# Side-chain changes in a minibinder for chorismate pyruvate-lyase

The target was a probable chorismate pyruvate-lyase from Chromatiales.

Target sequence: MTSKSSLIAGTPGLSDPLAWLSADAADALPEDPGLQGWLLDVGSLTSRLRGACNDGFRLELLGEADEAVPLDARPLLDFDTARARRVRMFCGATLCVCATTLMPGVTLAGDPWLAKLGDRPLGDALLERGGIHRSAFEYTRTDPDHPLFAPALEGIDIRPAWVWARRSLFSLATGRLLVYEIFLPGLTRCRNR

Starting binder sequence: MSEAEKKALEKLREVYEEYKDLSEETAIDAIENEAWRHSDEGGYMEALNELYDELEEEAKRRR

Structure prediction before any mutation:
């Protein structure tokens, strides 16, 4: 087939489905224990990053728009389109994490407060409300140009060769949503000096 | 230090030296991206942390 051409092209995975893996699967996580710690932590990513940041943590809301749901997410959400919400998390000028949340219309209709979050971290808000189930994280490594993630990186000069990503499914009383987080090289500067 | 970490540190030093004449920030960005490129392998993140320490110590000696 075309496998030899794909190897030569140097941009694997841009047009392919992502291979979401559980934490104990081979190749799900980086070898480095420090990076593993960021990816495996089920607590508040925002609080952890704020605590590790000496240069002023900030969150930038990029906005919301209706988008196609990736094929590998459709079995989880049961919809072809969803509202995508994207945020950037910085330590000073350094971009460390980007989050993408996919919210089907039924989920937004059932829990309208989701549309009123502003720059409040969505994961924290969901956990505070109680009665919400979050799946275990799934992990992958992907090209930052993947359509799910690239909008959060628009205008950012530095592009890593790939990003480590995780996702989790939240089940609310009236709907579901997916939260994706990608981790970027700038995170290495957050060493808690 | 493991052999993987030693090799990674040598590579990161080469990258740093390649870019330091442009600017310190450019060289730091370059070693971070190089280490990240290999984050699925052992040694590179440890080597990056070691190189950060080396550069900080060198800066202290110069003031």
């Amino acid at each position: 087939m075309t496998s030899k051409s794909s190897l030569i092209a140097g941009t694997p995975g841009l047009s392919d489905p992502l291979a979401w893996l559980s934490a104990d699967a081979a190749d799900a996580l980086p070898e480095d224990p420090g990076l593993q710690g960021w990816l495996l932590d089920v607590g508040s990513l925002t609080s952890r990053l704020r605590g590790a940041c000496n240069d002023g943590f900030r969150l930038e809301l990029l906005g919301e728009a209706d988008e196609a749901v990736p094929l590998d997410a459709r079995p989880l959400l049961d919809f072809d389109t969803a509202r995508a919400r994207r945020v950037r998390m910085f330590c000073g000028a350094t971009l460390c994490v980007c989050a993408t949340t996919l919210m089907p219309g039924v989920t937004l209709a059932g829990d309208p407060w989701l549309a009123k979050l502003g720059d409040r971290p969505l994961g924290d808000a969901l956990l505070e409300r109680g009665g919400i189930h979050r799946s275990a994280f799934e992990y992958t490594r992907t090209d930052p140009d993947h359509p799910l993630f690239a909008p959060a990186l628009e205008g950012i000069d530095i592009r890593p060769a790939w990003v480590w990503a995780r996702r989790s499914l939240f089940s609310l009383a009236t709907g579901r949503l997916l939260v994706y987080e990608i981790f970027l090289p700038g995170l290495t500067r957050c060493r808690n000096r | 230090m493991s052999e993987a970490e030693k090799k990674a540190l040598e590579k990161l030093r080469e990258v740093y030296e390649e870019y330091k004449d442009l600017s310190e920030e450019t060289a730091i960005d370059a070693i971070e991206n190089e280490a990240w490129r290999h984050s699925d392998e052992g040694g590179y993140m440890e080597a990056l942390n070691e190189l950060y320490d080396e550069l900080e110590e060198e800066a202290k000696r110069r003031r």

All structures were computer models, and every effect on binding was predicted from them rather than measured.

## Side chains on the binder's second and third helices

Round 1 tried Glu25Phe in helix 2, and the change was expected to hurt. It replaced a negative charge with an aromatic ring, but neither version could be placed reliably on the target, so contacts offered no explanation. The starting design remained the running best.

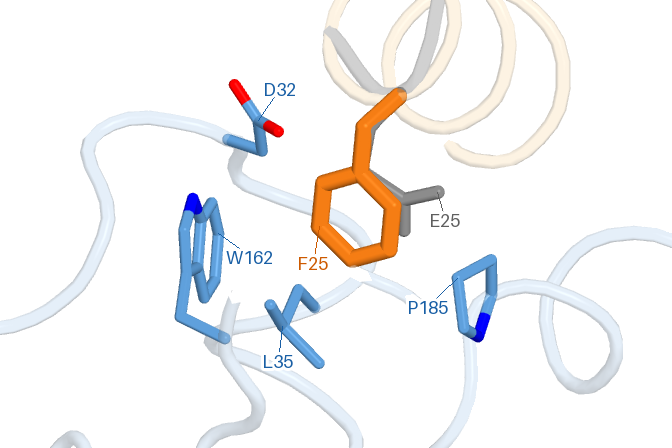
Glu25Phe, with the old binder laid onto the new pose, showing the old side chain in gray, the new one in orange and target Asp32, Leu35, Trp162 and Pro185 in blue. These views use one predicted model apiece and draw its polar contacts as dashes; the discussion ignores those that don't recur across predictions.

Trp36His, further along helix 2, was also expected to hurt in round 2. Histidine is smaller and more polar than tryptophan, so useful hydrophobic surface may have been lost, though the binder's position was still too uncertain to tell.

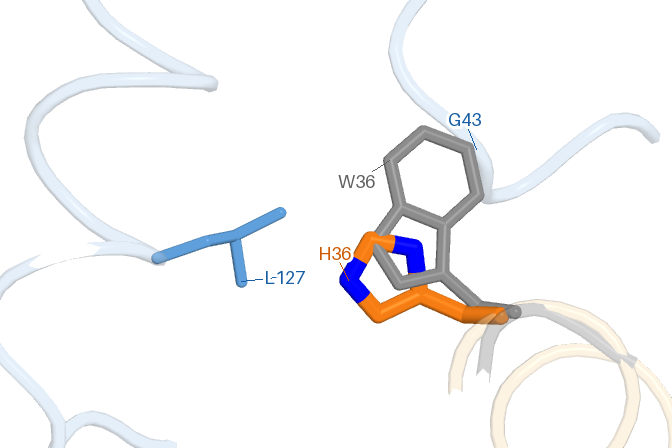
Trp36His near target Gly43 and Leu127, with the old binder laid onto the new pose.

Round 3 made Tyr52Phe in helix 3, with little expected effect either way. Removing the hydroxyl left the binding mode unresolved, and the tyrosine stayed.

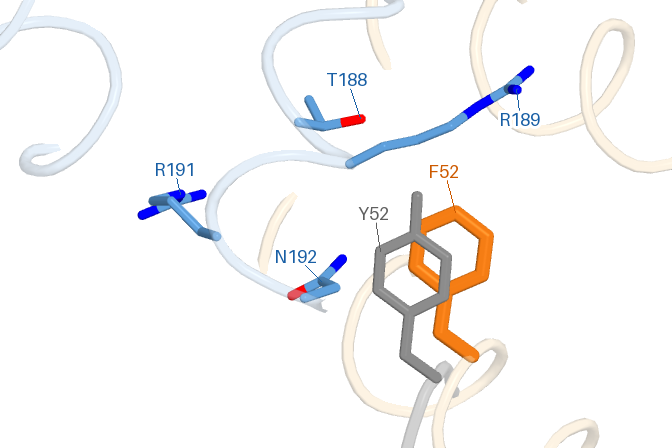
Tyr52Phe with target Thr188, Arg189, Arg191 and Asn192.

In round 4, Asp29Gln in helix 2 was expected to help, and it became the running best. The binder now had a credible position, with its Gln29 resting against target Ile158. Glutamine is longer than aspartate and uncharged, which probably made it a better neighbor for a hydrophobic side chain.

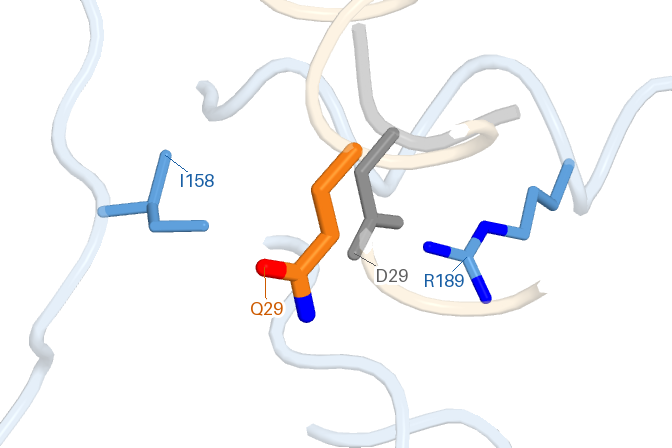
Asp29Gln with target Ile158 and Arg189.

## The binder's loop and its flanking helices

Round 5 introduced Gly42Pro in the loop between helices 2 and 3, a change that was expected to help and was kept. Proline only grazed target Glu31, as glycine had. Elsewhere, binder Thr26 settled against target Ile158, and binder Asn33 gained a hydrogen bond to the backbone of target Arg159. Proline restricts backbone motion, so a stiffer loop may have positioned helix 2 better.

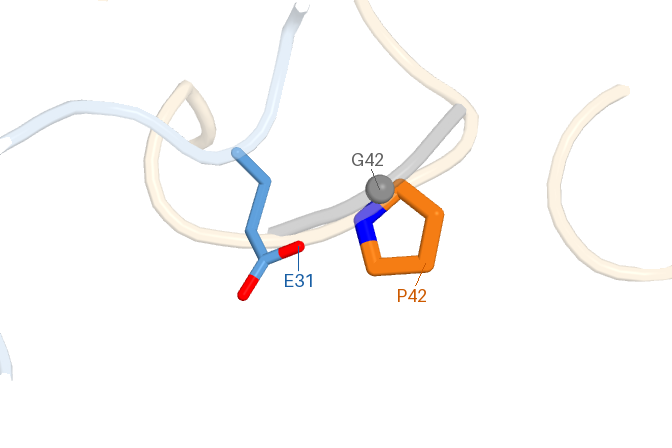
Gly42Pro beside target Glu31.

Glu32Leu in helix 2, the change in round 6, was expected to hurt. Both side chains lay against target Pro185 and Arg189, but only glutamate could form a salt bridge with the arginine. Binder Glu25 also lost its bridge to that arginine, and binder Ser39 lost its hydrogen bonds to target Glu31 and Trp164. New contacts from binder Tyr19 to target Ile158 and from binder Trp36 to target Trp162 apparently did not compensate, and Glu32 was retained.

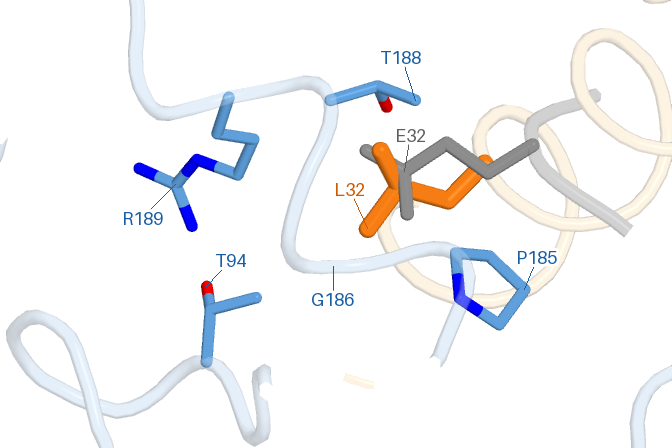
Glu32Leu with target Pro185, Gly186, Thr188 and Arg189.

Round 7 paired Arg37Leu in helix 2 with Asn49Tyr in helix 3. Together they were expected to help, and both were carried forward. Binder Arg37 had only brushed target Ala161 and Trp162, whereas Leu37 packed against Trp162 and used its own backbone to hydrogen-bond with target Arg141 and Trp162. Binder Tyr49 lay against target Arg191, which the shorter asparagine had hardly reached.

Binder Trp36 also gained a hydrogen bond to the backbone of target Phe183, while binder Ile28 and Tyr52 lost their packing with target Arg189. Fuller contact at both changed sites plausibly explained the gain, but neither change was tested alone.

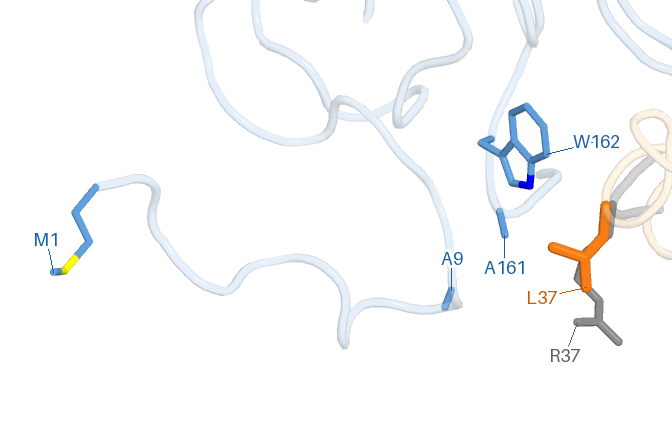
Arg37Leu with target Met1, Ala9, Ala161 and Trp162.

Round 8 tried Glu32Phe, which was expected to hurt badly. The binder's glutamate had packed against target Arg189 and paired with its charge; with phenylalanine, the binder no longer had a dependable placement. Both hydrophobic replacements had now fared worse, suggesting that the negative charge mattered here.

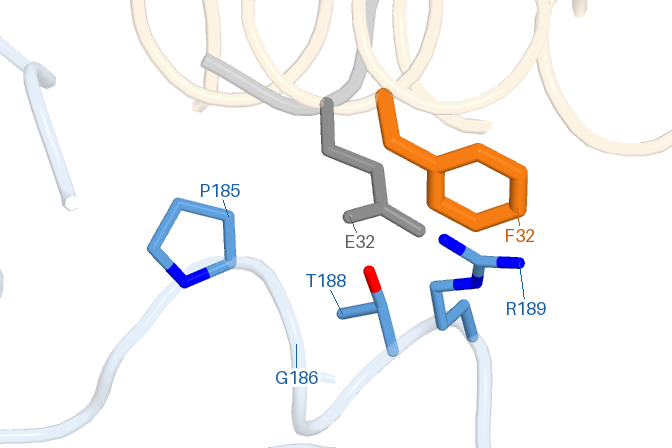
Glu32Phe with target Pro185, Gly186, Thr188 and Arg189.

For round 9, Asn33Val in helix 2 came with Asp40Trp in the loop. The pair was expected to hurt and was dropped. Binder Val33 gave up asparagine's hydrogen bond to the backbone of target Arg159, but touched target Ile158 and Pro185 as well as Pro160. Binder Trp40 kept aspartate's packing against target Arg141 and Trp164 and added target Asp27 and Trp162, at the cost of the salt bridge to Arg141. Binder Trp36 also lost its bond to target Phe183. The lost polar interactions may have outweighed the extra packing, though the two changes could not be separated.

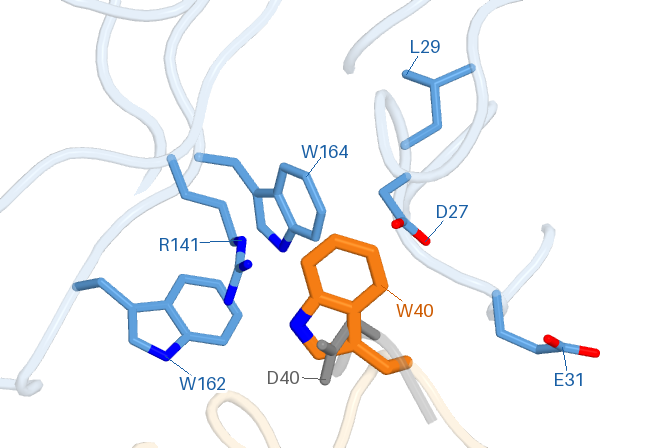
Asp40Trp with target Asp27, Arg141, Trp162 and Trp164.

## The surface around target Thr188 and Arg189

Round 10 made Leu48Thr in helix 3, and this was expected to hurt severely. Binder Leu48 had rested on target Thr188, and the variant could not be positioned with confidence. Threonine is shorter, more polar and less favorable in a helix, so it may have weakened either that contact or the binder's fold.

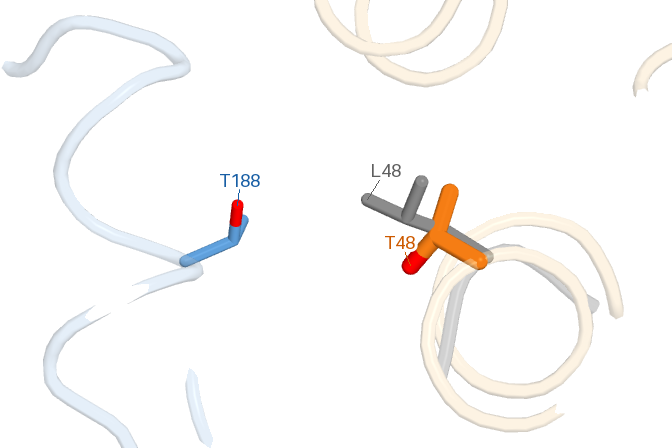
Leu48Thr beside target Thr188, with the variant laid onto the earlier design's pose.

Glu25Ser followed in round 11 and was expected to hurt, leaving the running best unchanged. Binder Glu25 had formed a salt bridge with target Arg189, while the short, neutral serine found no lasting partner. That arginine seemed to favor acidic side chains at both binder positions 25 and 32.

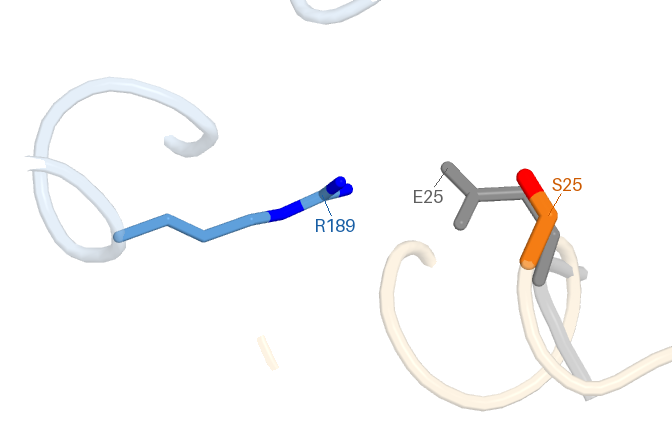
Glu25Ser beside target Arg189.

## The surfaces around target Pro160 and Leu35

Round 12 combined Asn33Val and Leu37Glu in helix 2 with Met45Ile in helix 3. The set was expected to help and became the running best. Binder Val33 again gave up asparagine's hydrogen bond, this time lying along target Ile158, Arg159 and Pro160. Binder Glu37 exchanged leucine's packing against target Trp162 for contact with target Pro160, kept its backbone bond to Trp162 and added a hydrogen bond to the backbone of target Ala161. Binder Ile45 touched target Asp32 and Leu35, as methionine had.

Binder Trp36 gained packing against target Pro160 and Val163, while binder Thr26 left target Ile158. A closer fit along this target loop was a plausible explanation. Val33 had now appeared in both a losing and a winning combination, so its own effect remained unknown.

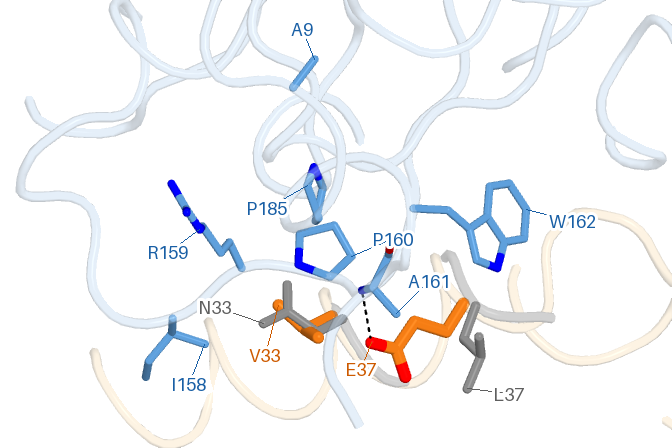
Asn33Val and Leu37Glu with target Ile158, Arg159, Pro160, Ala161 and Trp162.

In round 13, Tyr44Trp in helix 3 was expected to help and was adopted. Neither ring made steady contact with the target, so the interface contacts did not explain the gain.

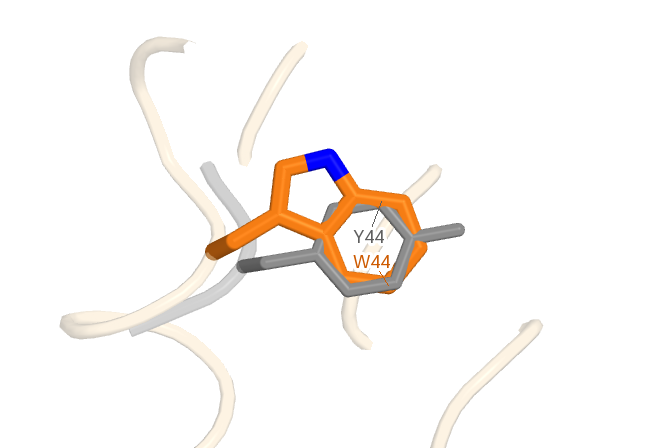
Tyr44Trp, with no target residue close enough to be drawn.

Round 14 placed Ser39Val in the loop, where it was expected to hurt greatly. Binder Ser39 had made a backbone-to-backbone hydrogen bond with target Glu31 and another hydrogen bond with target Trp164. Valine made neither and leaned on target Pro30 and Trp162 instead.

Binder Trp36 and Glu37 lost their packing against target Pro160, and Glu37 also against target Ala161. Meanwhile, binder Tyr19 and Thr26 reached target Ile158, and binder Ile28 reached target Arg189. A branched side chain without a hydroxyl probably disrupted the loop's anchoring and shifted the binder. Serine stayed.

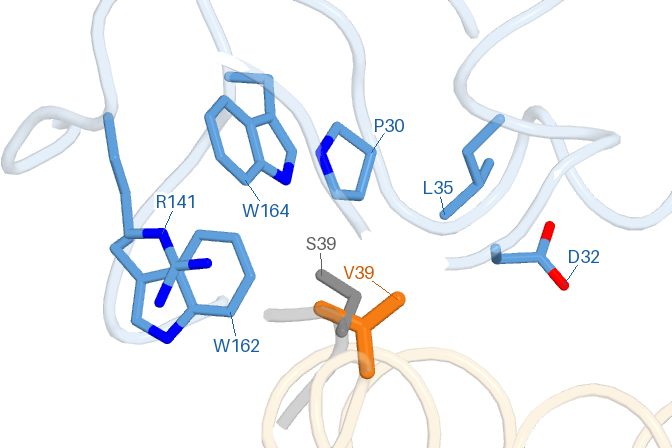
Ser39Val with target Pro30, Asp32, Trp162 and Trp164.

Round 15 restored methionine through Ile45Met, a reversal that was expected to hurt. Binder Met45 kept the contacts with target Asp32 and Leu35 and extended to target Thr188, but binder Tyr49 lost its own packing against that threonine. The more compact isoleucine may have left room for the tyrosine. This comparison isolated one change from round 12 and supported keeping Ile45.

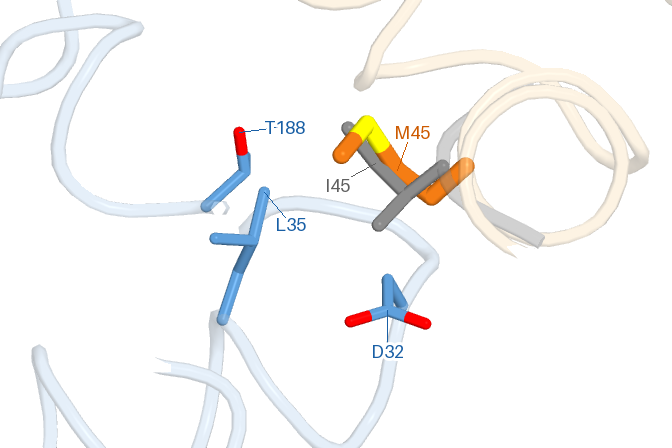
Ile45Met with target Asp32, Leu35 and Thr188.

## The interface as a whole

The design from round 13 was the best overall, with a confidently modelled interface and far better predicted binding than the start. It carried Asp29Gln, Asn33Val, Arg37Glu (by way of leucine), Gly42Pro, Tyr44Trp, Met45Ile and Asn49Tyr.

Final binder sequence: MSEAEKKALEKLREVYEEYKDLSEETAIQAIEVEAWEHSDEPGWIEALYELYDELEEEAKRRR

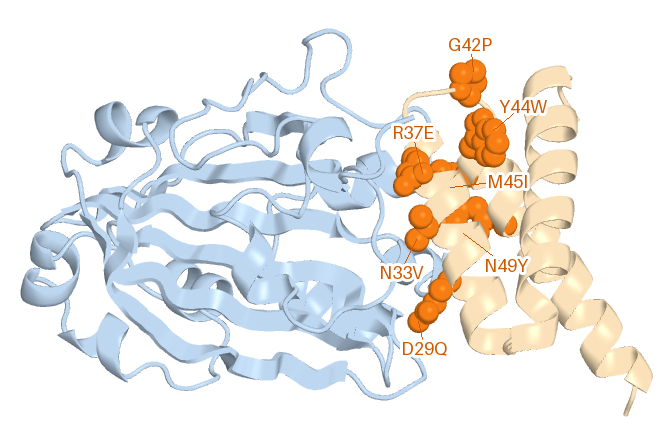
The final complex, with the target in pale blue, the binder in pale orange and side chains that differ from the start as orange spheres.

The predictions favored a large aromatic side chain at the heart of the interface. Binder Trp36 contacted target Leu35, Pro160, Val163, Trp164 and most of the stretch from Phe183 to Thr188, and hydrogen-bonded to the Phe183 backbone. Around it, they favored neutral Gln29 against target Ile158, compact Ile45 against target Leu35 and hydrophobic Leu48 against target Thr188. Binder Val33, Glu37 and Tyr49 extended the packing, although they were tested only in combinations. Binder Pro42 and Trp44 were each preferred despite little or no target contact.

Acidic binder residues faced the target's arginines: Glu25 and Glu32 paired with Arg189, Asp40 with Arg141, and the untested Asp53 and Glu56 with Arg191. At binder position 39, the predictions favored a small side chain able to hydrogen-bond. They argued against shrinking binder Trp36 or Leu48, and against trading the salt bridges or Ser39's hydrogen bonds for hydrophobic bulk, even when the replacement touched more of the target.